# Lecture Notes: A Nanobody Against a PqqD Family Protein

The most distinctive residue of this site is a glycine in the middle of an exposed strand. It has no side chain to offer, so a binder meets bare backbone there, with greasy residues and charged ones close by. The target is a PqqD family protein from an unclassified *Sphingomonas*, and the binder is a nanobody, a single antibody domain with three variable loops (CDR1 to CDR3).

Target sequence: MTITDDMMISQTGNALSTEIDGEAVLIGLETGRYFGLDSIGTEIWRRIEQPCRLDRLCTDLAEAFEGDPAMITAETRAFLALLVERDLARAA

Starting binder sequence: QVQLQESGGGLVQAGGSLRLSCAASGTINSIGKMGWYRQAPGKEREFVATITRDGITRYADSVKGRFTISRDNAKNTVYLQMNSLKPEDTAVYYCAVSVRTEGTPFLRDIYWGQGTQVTVSS

Structure prediction before any mutation:
């Protein structure tokens, strides 16, 4: 699935979440599958609790994290696409 | 796509030892962190120990110095050596492994075993 800059990204509500040592663990309510997020994934997860534009999200993450902004943006897009594929997030 | 087979649980007297094993099989590209958790009757599941692919270990304070986690990467197997066992160690012990999700470093699939009973009699 291709996610574009003007799309709003948000959690679907189809997962329970908890944090262990600052890293989220998600349980998909329909599948019962468990997913772990690293610290960066957990921060992205928190930021999409409410709808957020993809371009704004990537800009904010590039300012918040050390590293190459282009790489952060690319990895954020890949991660979000996988969350949408797993019905943990939606893009609209 | 990853199946976990736990073994080594059982009944043991206080002060005794047990060694738990958990072998991962199935469609495995690369297993990252492996660990052990436990759930005693009437309690929530709690962390016991984890070990990274590089061998970095972490332990719950309640087991530090008595339990040793190790892994054999060639066999995709994690072990928990439990020494100086106490009745409060009685629980169902669960193996957990994380498998890197292809396409992102930020997401991991977590698989759990069915658990093995450890009972420590006084």

Numbering runs sequentially along each chain and follows no antibody scheme. Every complex here is a computed model and every outcome a prediction drawn from such models; nothing has been measured.

The glycine is target Gly36. On one side of it lie strand residues Val25, Arg33, Tyr34, Phe35 and Leu37; on the other, helix residues Glu75, Phe79, Leu82, Leu83 and Arg86. Asp38 sits in a loop, and Asp21 in another. In the starting model, CDR3 does most of the work. Binder Phe106 and Leu107 reach the helices, while Arg108 and Ile110 form backbone hydrogen bonds with Gly36 and Tyr34. Binder Asp109 forms a salt bridge with target Arg33, and Arg58 of CDR2 forms one with Asp21.

Each trial edits the best design so far, called the parent. An edit is carried forward only if the variant is predicted to beat that parent.

## The tip of CDR3 against the helices

Trial 1 is Phe106Gly. In the parent, Phe106 lies against target Asp38, Ile40, Gly41, Ile44, Glu75 and Phe79, and its backbone hydrogen-bonds with that of Asp38. For Phe106Gly, the predicted affinity shows a large loss, and the parent stands. The model no longer places residue 106 reliably, so its new contacts cannot be read. The likely reason is size: glycine has no side chain to cover this broad patch.

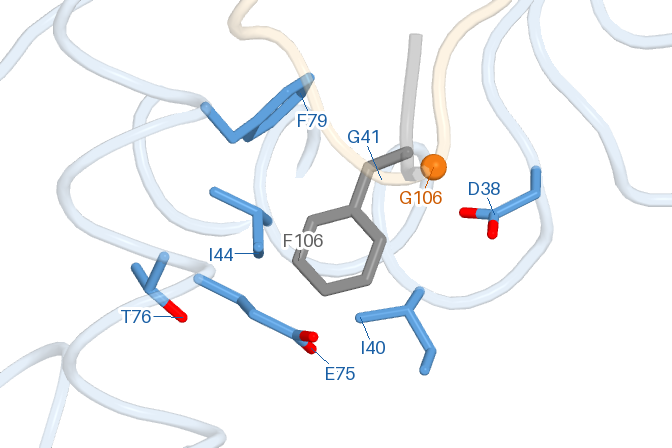
Close-up of binder Phe106Gly, laid onto the earlier design's pose, with the old side chain gray, the new one orange and target residues including Asp38, Ile40 and Phe79 blue. Here and below, any dashes link polar atoms that lie close in one sampled model; the text counts only contacts that most of the models share.

Trial 2 pairs Arg58Lys with Leu107Trp. Arg58 holds its salt bridge with target Asp21; Leu107 nestles among Phe35, Leu37, Phe79, Leu83 and Arg86. The paired change seems to do nothing to predicted binding, and the parent stays. Lys58 keeps the salt bridge, as its positive charge allows. Trp107 shifts toward Leu82 and Leu88 while still touching Phe35, Leu37 and Leu83, so one nonpolar side chain replaces another. The salt bridge from binder Asp109 to target Arg33 disappears from this model, with no predicted net cost.

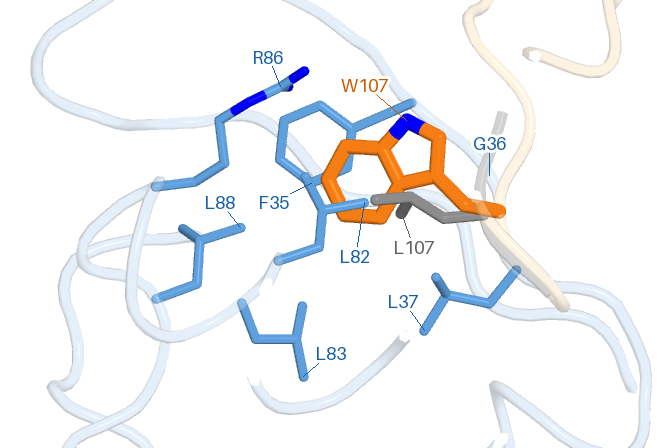
Close-up of binder Leu107Trp near target Phe35, Leu37, Leu82 and Leu83.

Trial 3 is Thr104Ser, a single edit that removes one methyl group. Thr104 touches target Phe79 and Leu82. Relative to the parent, predicted binding improves plainly, and Ser104 is carried forward. Ser104 keeps Phe79 but gives up Leu82, which binder Leu107 now contacts instead. Perhaps the smaller side chain leaves Leu107 more room.

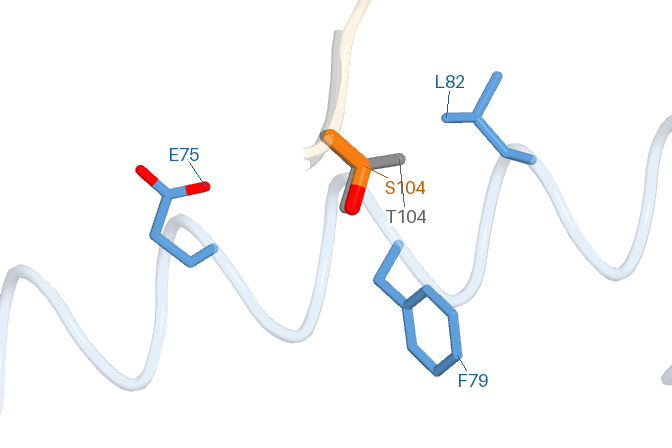
Close-up of binder Thr104Ser near target Glu75, Phe79 and Leu82.

## The arm of CDR3 along the strands

Trial 4 is Ile110Leu, again alone. Ile110 rests against target Val25, Tyr34, Phe35 and Gly36, and its backbone hydrogen-bonds with Tyr34. The Leu110 variant is predicted to be a weaker binder than the parent, so Ile110 remains. Yet Leu110 keeps every one of those contacts, and Leu107 even gains Phe35. The contacts do not explain this result.

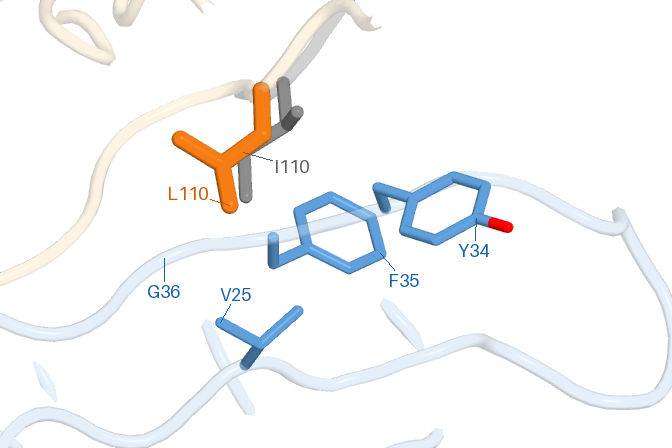
Close-up of binder Ile110Leu near target Val25, Tyr34, Phe35 and Gly36.

Trial 5 joins Pro105Arg and Arg108Phe. In the current parent, Pro105 makes only marginal contact with Asp38, while Arg108 lies on Gly36 and shares a backbone hydrogen bond with it. With both edits, the binder may well bind the target more avidly, a plain predicted gain, and both are kept. Arg105 now forms a salt bridge with target Glu75, a sensible match of opposite charges. Phe108 preserves the backbone bond to Gly36 and adds contact with Asp38. The trial cannot say which edit matters more.

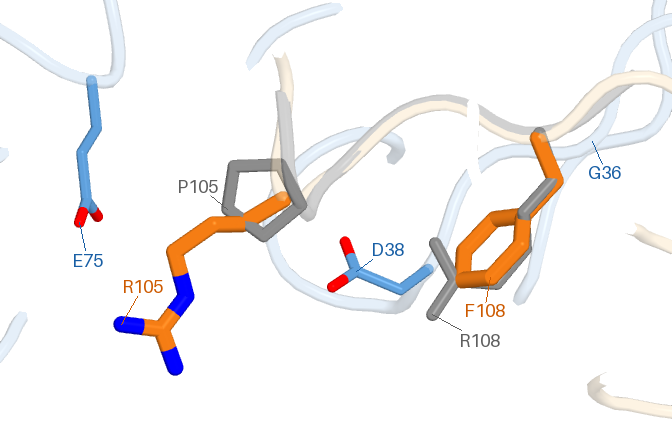
Close-up of binder Pro105Arg and Arg108Phe near target Gly36, Asp38 and Glu75.

Trial 6 combines Asp109Asn and Ile110Ser. Asp109 carries the salt bridge with target Arg33; Ile110 covers Val25, Tyr34, Phe35 and Gly36. Under this pair, predicted affinity for the target goes down, and the parent stands. Asn109 has no charge to pair with Arg33 and touches the strand only lightly. Ser110 retains the backbone bond to Tyr34 but loses Val25 and Gly36, as might be expected of a smaller, polar side chain. The two effects cannot be separated, and trial 2 lost the same salt bridge without a predicted penalty.

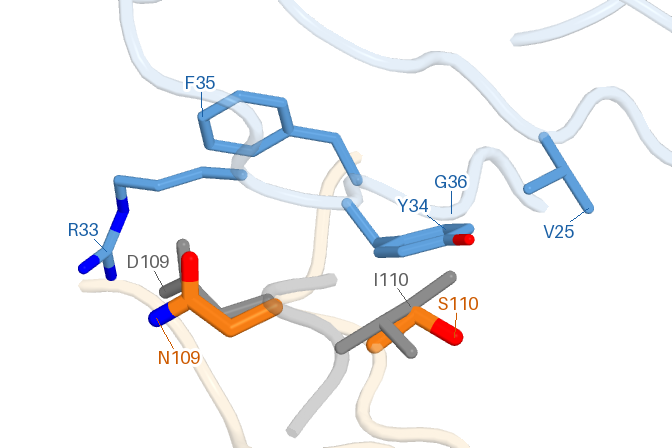
Close-up of binder Asp109Asn and Ile110Ser near target Val25, Arg33, Tyr34 and Phe35.

## The tip and its neighbors, revisited

Trial 7 pairs Ser104Thr, which restores the original residue, with Phe108Gln. Ser104 grazes target Phe79 and Leu82; Phe108 lies over Gly36 and Asp38. For this pair, the predicted affinity shows a large loss, and neither edit is kept. Thr104 regains Leu82 while Leu107 lets go of it, the reverse of trial 3. Gln108 keeps the backbone bond to Gly36 but none of the side-chain contact, perhaps because it lacks the aromatic ring. Either edit could contribute.

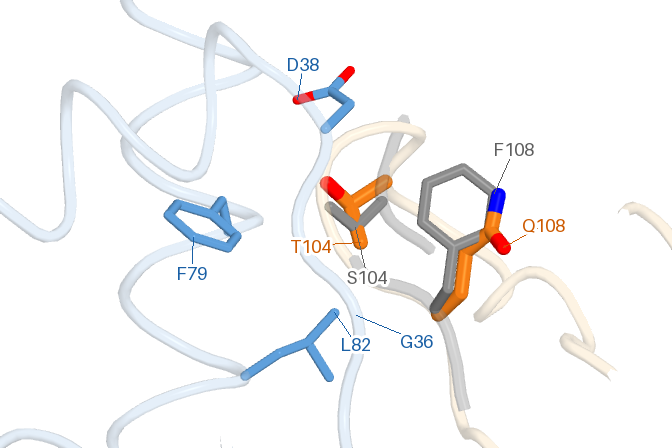
Close-up of binder Ser104Thr and Phe108Gln near target Gly36, Asp38, Phe79 and Leu82.

Trial 8 is Leu107Lys with Phe108Leu. Leu107 sits among target Phe79, Leu82 and Leu83, and Phe108 covers Gly36 and Asp38. The double change seems to hurt predicted binding badly, and the parent stays. Neither new residue has a dependable position in the model. A plausible reason is the charge of Lys107, which is poorly suited to a nonpolar pocket, though Phe108Leu may share the blame.

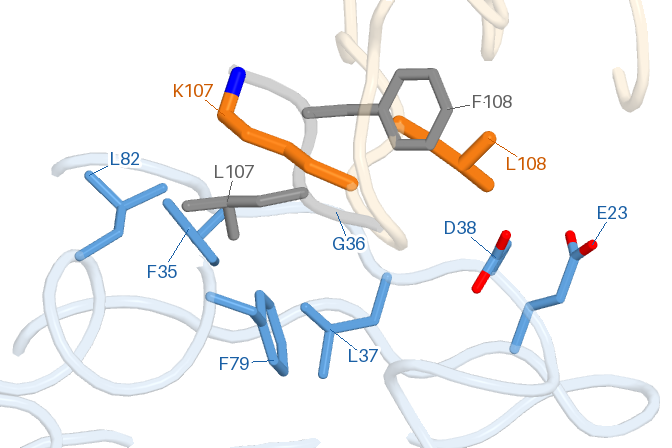
Close-up of binder Leu107Lys and Phe108Leu near target Phe35, Asp38, Phe79 and Leu82.

Trial 9 brings Thr101Asp and Phe106Ile. Thr101 makes slight contact with target Leu82 and Arg86; Phe106 spans Asp38, Ile40, Gly41, Ile44, Glu75 and Phe79. Relative to the parent, predicted binding deteriorates sharply, and both edits are dropped. Again the model gives no trustworthy placement for either residue. Ile106 is nonpolar but smaller than phenylalanine and has no ring, which may matter on so wide a patch; the part played by Asp101 is unresolved.

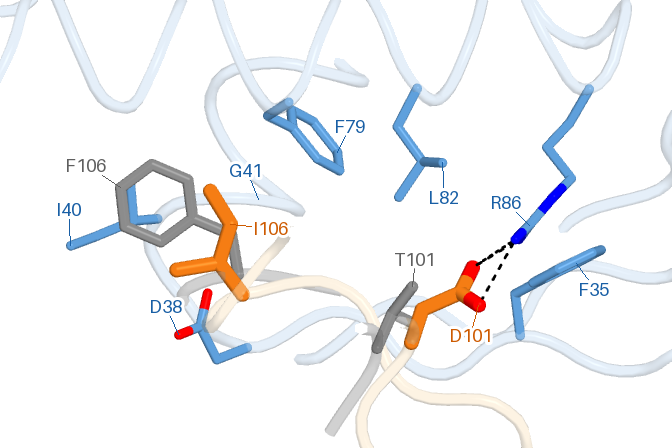
Close-up of binder Thr101Asp and Phe106Ile near target Asp38, Phe79, Leu82 and Arg86.

Trial 10 is Ser98Asn with Phe106His. Ser98 has no lasting contact with the target, while Phe106 holds the patch just described. This variant is predicted to be a stronger binder than the parent, and both edits are carried forward. Asn98 just reaches Gly36. His106 keeps the backbone bond with Asp38 and adds a second hydrogen bond to that residue, while still touching Ile40, Gly41 and Phe79. A ring that is both aromatic and polar seems apt beside an acid, though the edits are not tested apart.

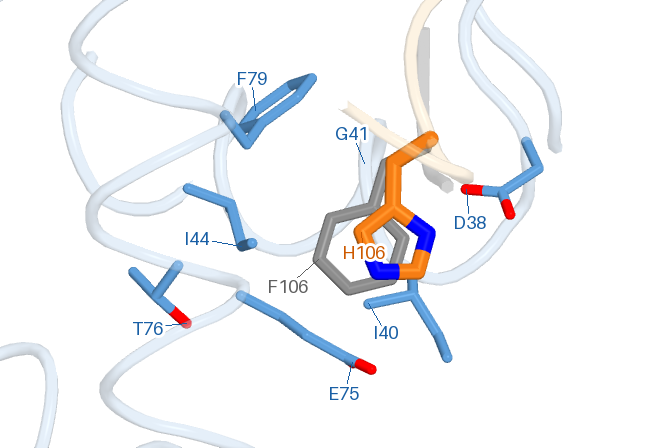
Close-up of binder Phe106His near target Asp38, Ile40, Gly41 and Phe79.

## CDR2 and target Asp21

Trial 11 joins Arg58His and Gly103Leu. Arg58 lies against target Asp21 and forms a salt bridge with it; Gly103 only brushes Ala78 and Leu82. With these edits, the binder may well bind the target far less avidly, and the parent stands. His58 still touches Asp21 but without the salt bridge, and Leu103, despite its larger side chain, finds no steady target contact. The contacts do not settle which edit is responsible.

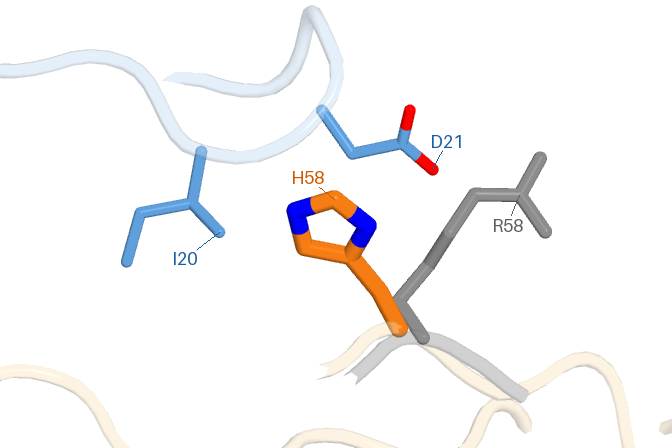
Close-up of binder Arg58His near target Ile20 and Asp21.

Trial 12 pairs Arg58Gly with Phe108Leu. Arg58 has the same salt bridge, and Phe108 rests on Gly36 with its backbone bond in place. Under this pair, predicted affinity for the target drops steeply, and the parent is unchanged. Gly58 has almost nothing left to offer Asp21. Leu108 keeps both listed contacts with Gly36, so contacts alone cannot show whether losing the phenylalanine ring matters.

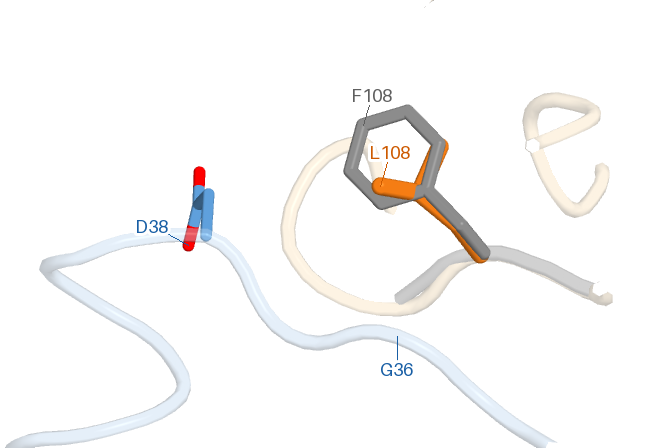
Close-up of binder Phe108Leu near target Gly36 and Asp38.

Trial 13 is Arg58Val with Thr101Val. Arg58 still has its salt bridge with target Asp21, and Thr101 its faint contact with Leu82 and Arg86. For this pair, the predicted affinity shows a plain gain, and both valines are carried forward. Val58 touches Asp21 without any charge pairing, so the salt bridge is evidently not indispensable in these models. Val101 now sits firmly against Leu82, a nonpolar match that may help offset the loss.

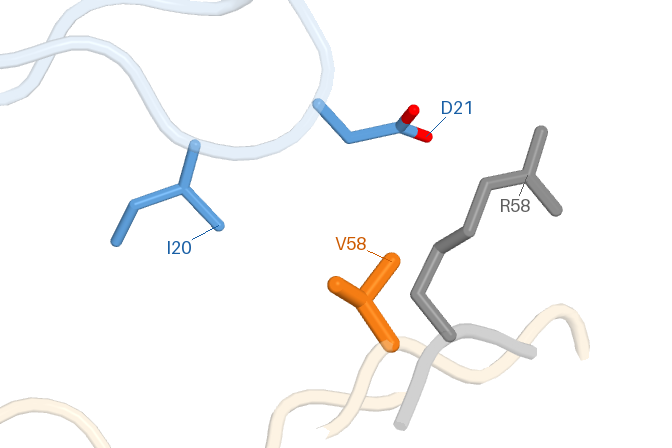
Close-up of binder Arg58Val near target Ile20 and Asp21.

## CDR1 and the rim of CDR3

Trial 14 changes two CDR1 residues, Ile28Thr and Gly32Asp. Neither old residue has a steady target contact. The double change seems to do nothing to predicted binding, and the parent stays. Thr28 and Asp32 are likewise clear of the target, which fits the flat result.

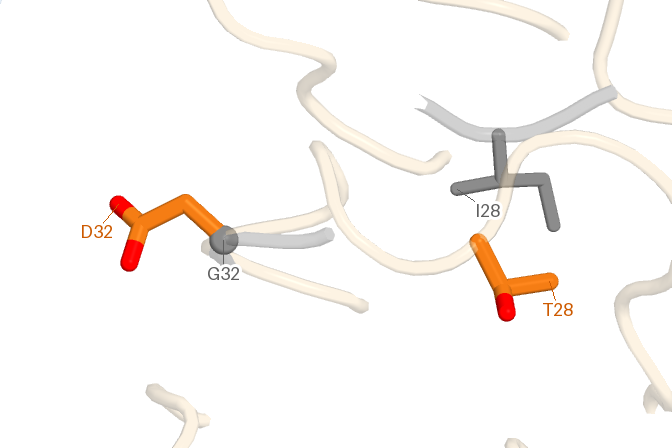
Close-up of binder Ile28Thr and Gly32Asp, with the old binder laid onto the new pose and no target residue near enough to be drawn.

Trial 15 is Glu102Pro. Glu102 makes only glancing contact with target Leu82. Relative to the parent, predicted binding persists unchanged, so the edit is not adopted. Pro102 makes the same glancing contact; the charge of Glu102 appears to have no important partner here.

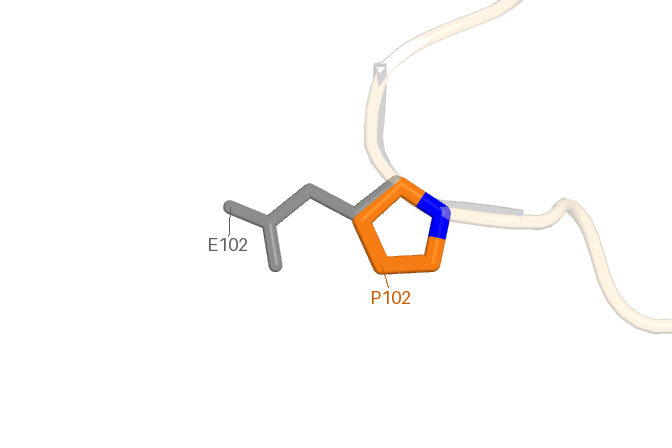
Close-up of binder Glu102Pro, with no target residue near enough to be drawn.

Trial 16 combines Lys33Pro and Phe108Asn. Lys33, in CDR1, forms a salt bridge with target Glu23; Phe108 lies on Gly36. The variant is predicted to be a weaker binder than the parent, and neither edit is kept. Pro33 has no charge and no steady target contact, so the lost salt bridge is one likely cause. Asn108 retains the listed contacts with Gly36, but its share of the loss remains open.

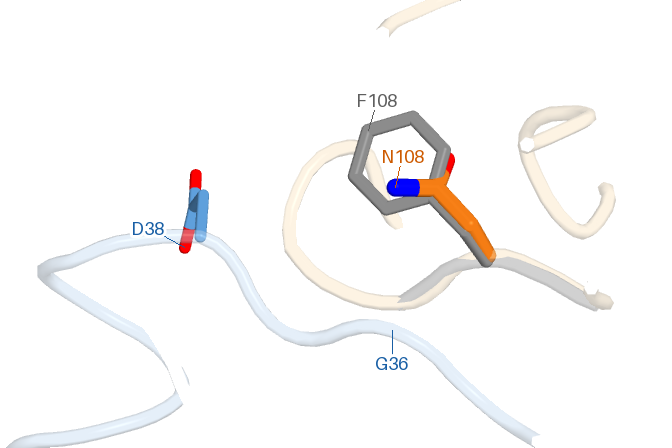
Close-up of binder Phe108Asn near target Gly36 and Asp38.

## The base of CDR3 and Gly36

Trial 17 pairs Thr57Ala with Val101Ile. Thr57 has no steady target contact, and Val101 sits on Leu82. With these edits, the binder may well bind the target just as before, and the parent stands. Ala57 stays clear of the target. Ile101 extends its contact to Phe35 and Arg86, but Leu107 loses Arg86, so the extra reach may be partly a trade.

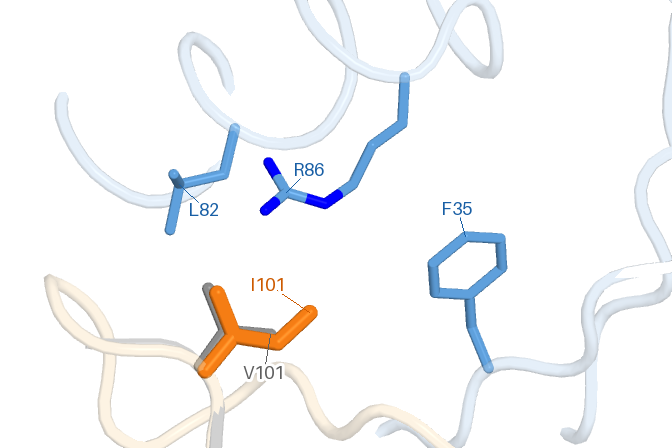
Close-up of binder Val101Ile near target Phe35, Leu82 and Arg86.

Trial 18 is Ile28Thr, seen before in trial 14, with Asn98Tyr. Ile28 has no steady target contact; Asn98 just reaches Gly36. Under this pair, predicted affinity for the target goes up plainly, and both edits are carried forward. Thr28 remains out of contact, while Tyr98 settles against Gly36. A large aromatic side chain can cover exposed backbone well, so Tyr98 is the likelier contributor, though no trial isolates it.

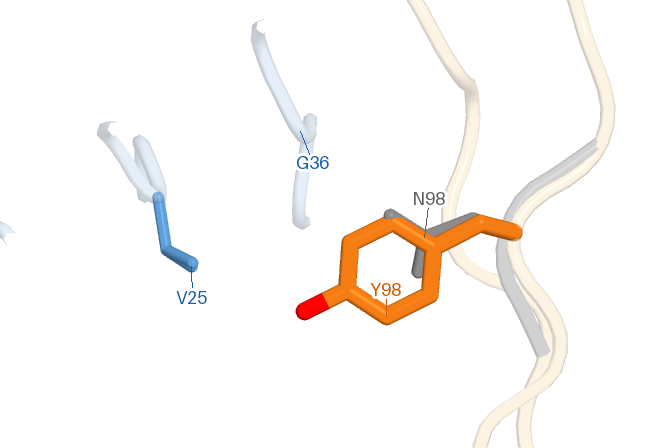
Close-up of binder Asn98Tyr near target Val25 and Gly36.

## The finished interface

The variant from trial 18 is the overall best, predicted to bind far better than the starting design. It carries Ile28Thr, Arg58Val, Ser98Tyr, Thr101Val, Thr104Ser, Pro105Arg, Phe106His and Arg108Phe.

Final binder sequence: QVQLQESGGGLVQAGGSLRLSCAASGTTNSIGKMGWYRQAPGKEREFVATITRDGITVYADSVKGRFTISRDNAKNTVYLQMNSLKPEDTAVYYCAVYVRVEGSRHLFDIYWGQGTQVTVSS

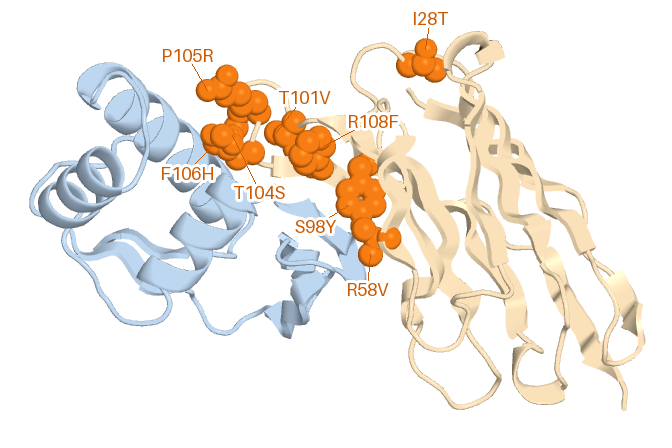
The whole final complex, with the target pale blue, the binder pale orange and the side chains that differ from the start shown as orange spheres.

## What this target wants from a binder

The predictions favor a CDR3 that lies along the Tyr34 to Asp38 stretch and reaches the helices. At 106, they favor a ring that covers Ile40 and Phe79, with histidine adding a hydrogen bond to Asp38; glycine fails alone, and isoleucine fails in a pair. At 107, they favor a large nonpolar side chain: leucine and tryptophan serve, while lysine appears only in a heavily losing pair. Small, nonpolar valine or isoleucine suits 101, beside Leu82.

Around Gly36, the models favor aromatic residues at 98 and 108. Every replacement of Phe108 coincides with a predicted loss, but always alongside another edit, and the backbone bond to Gly36 survives in most of them. Isoleucine is preferred at 110, where even leucine costs predicted affinity, and serine is preferred to threonine at 104.

For charge, the final model pairs Lys33 with Glu23, Arg105 with Glu75 and Asp109 with Arg33. These are reasonable to keep, though none is tested in isolation. Position 58 is a caution against counting salt bridges: lysine holds level and valine appears in a winning pair, while histidine and glycine appear only in losing ones. The predictions advise against stripping side chains from the tip of CDR3 or placing a charge in its nonpolar pocket. They give little reason to spend edits on residues that stay clear of the target.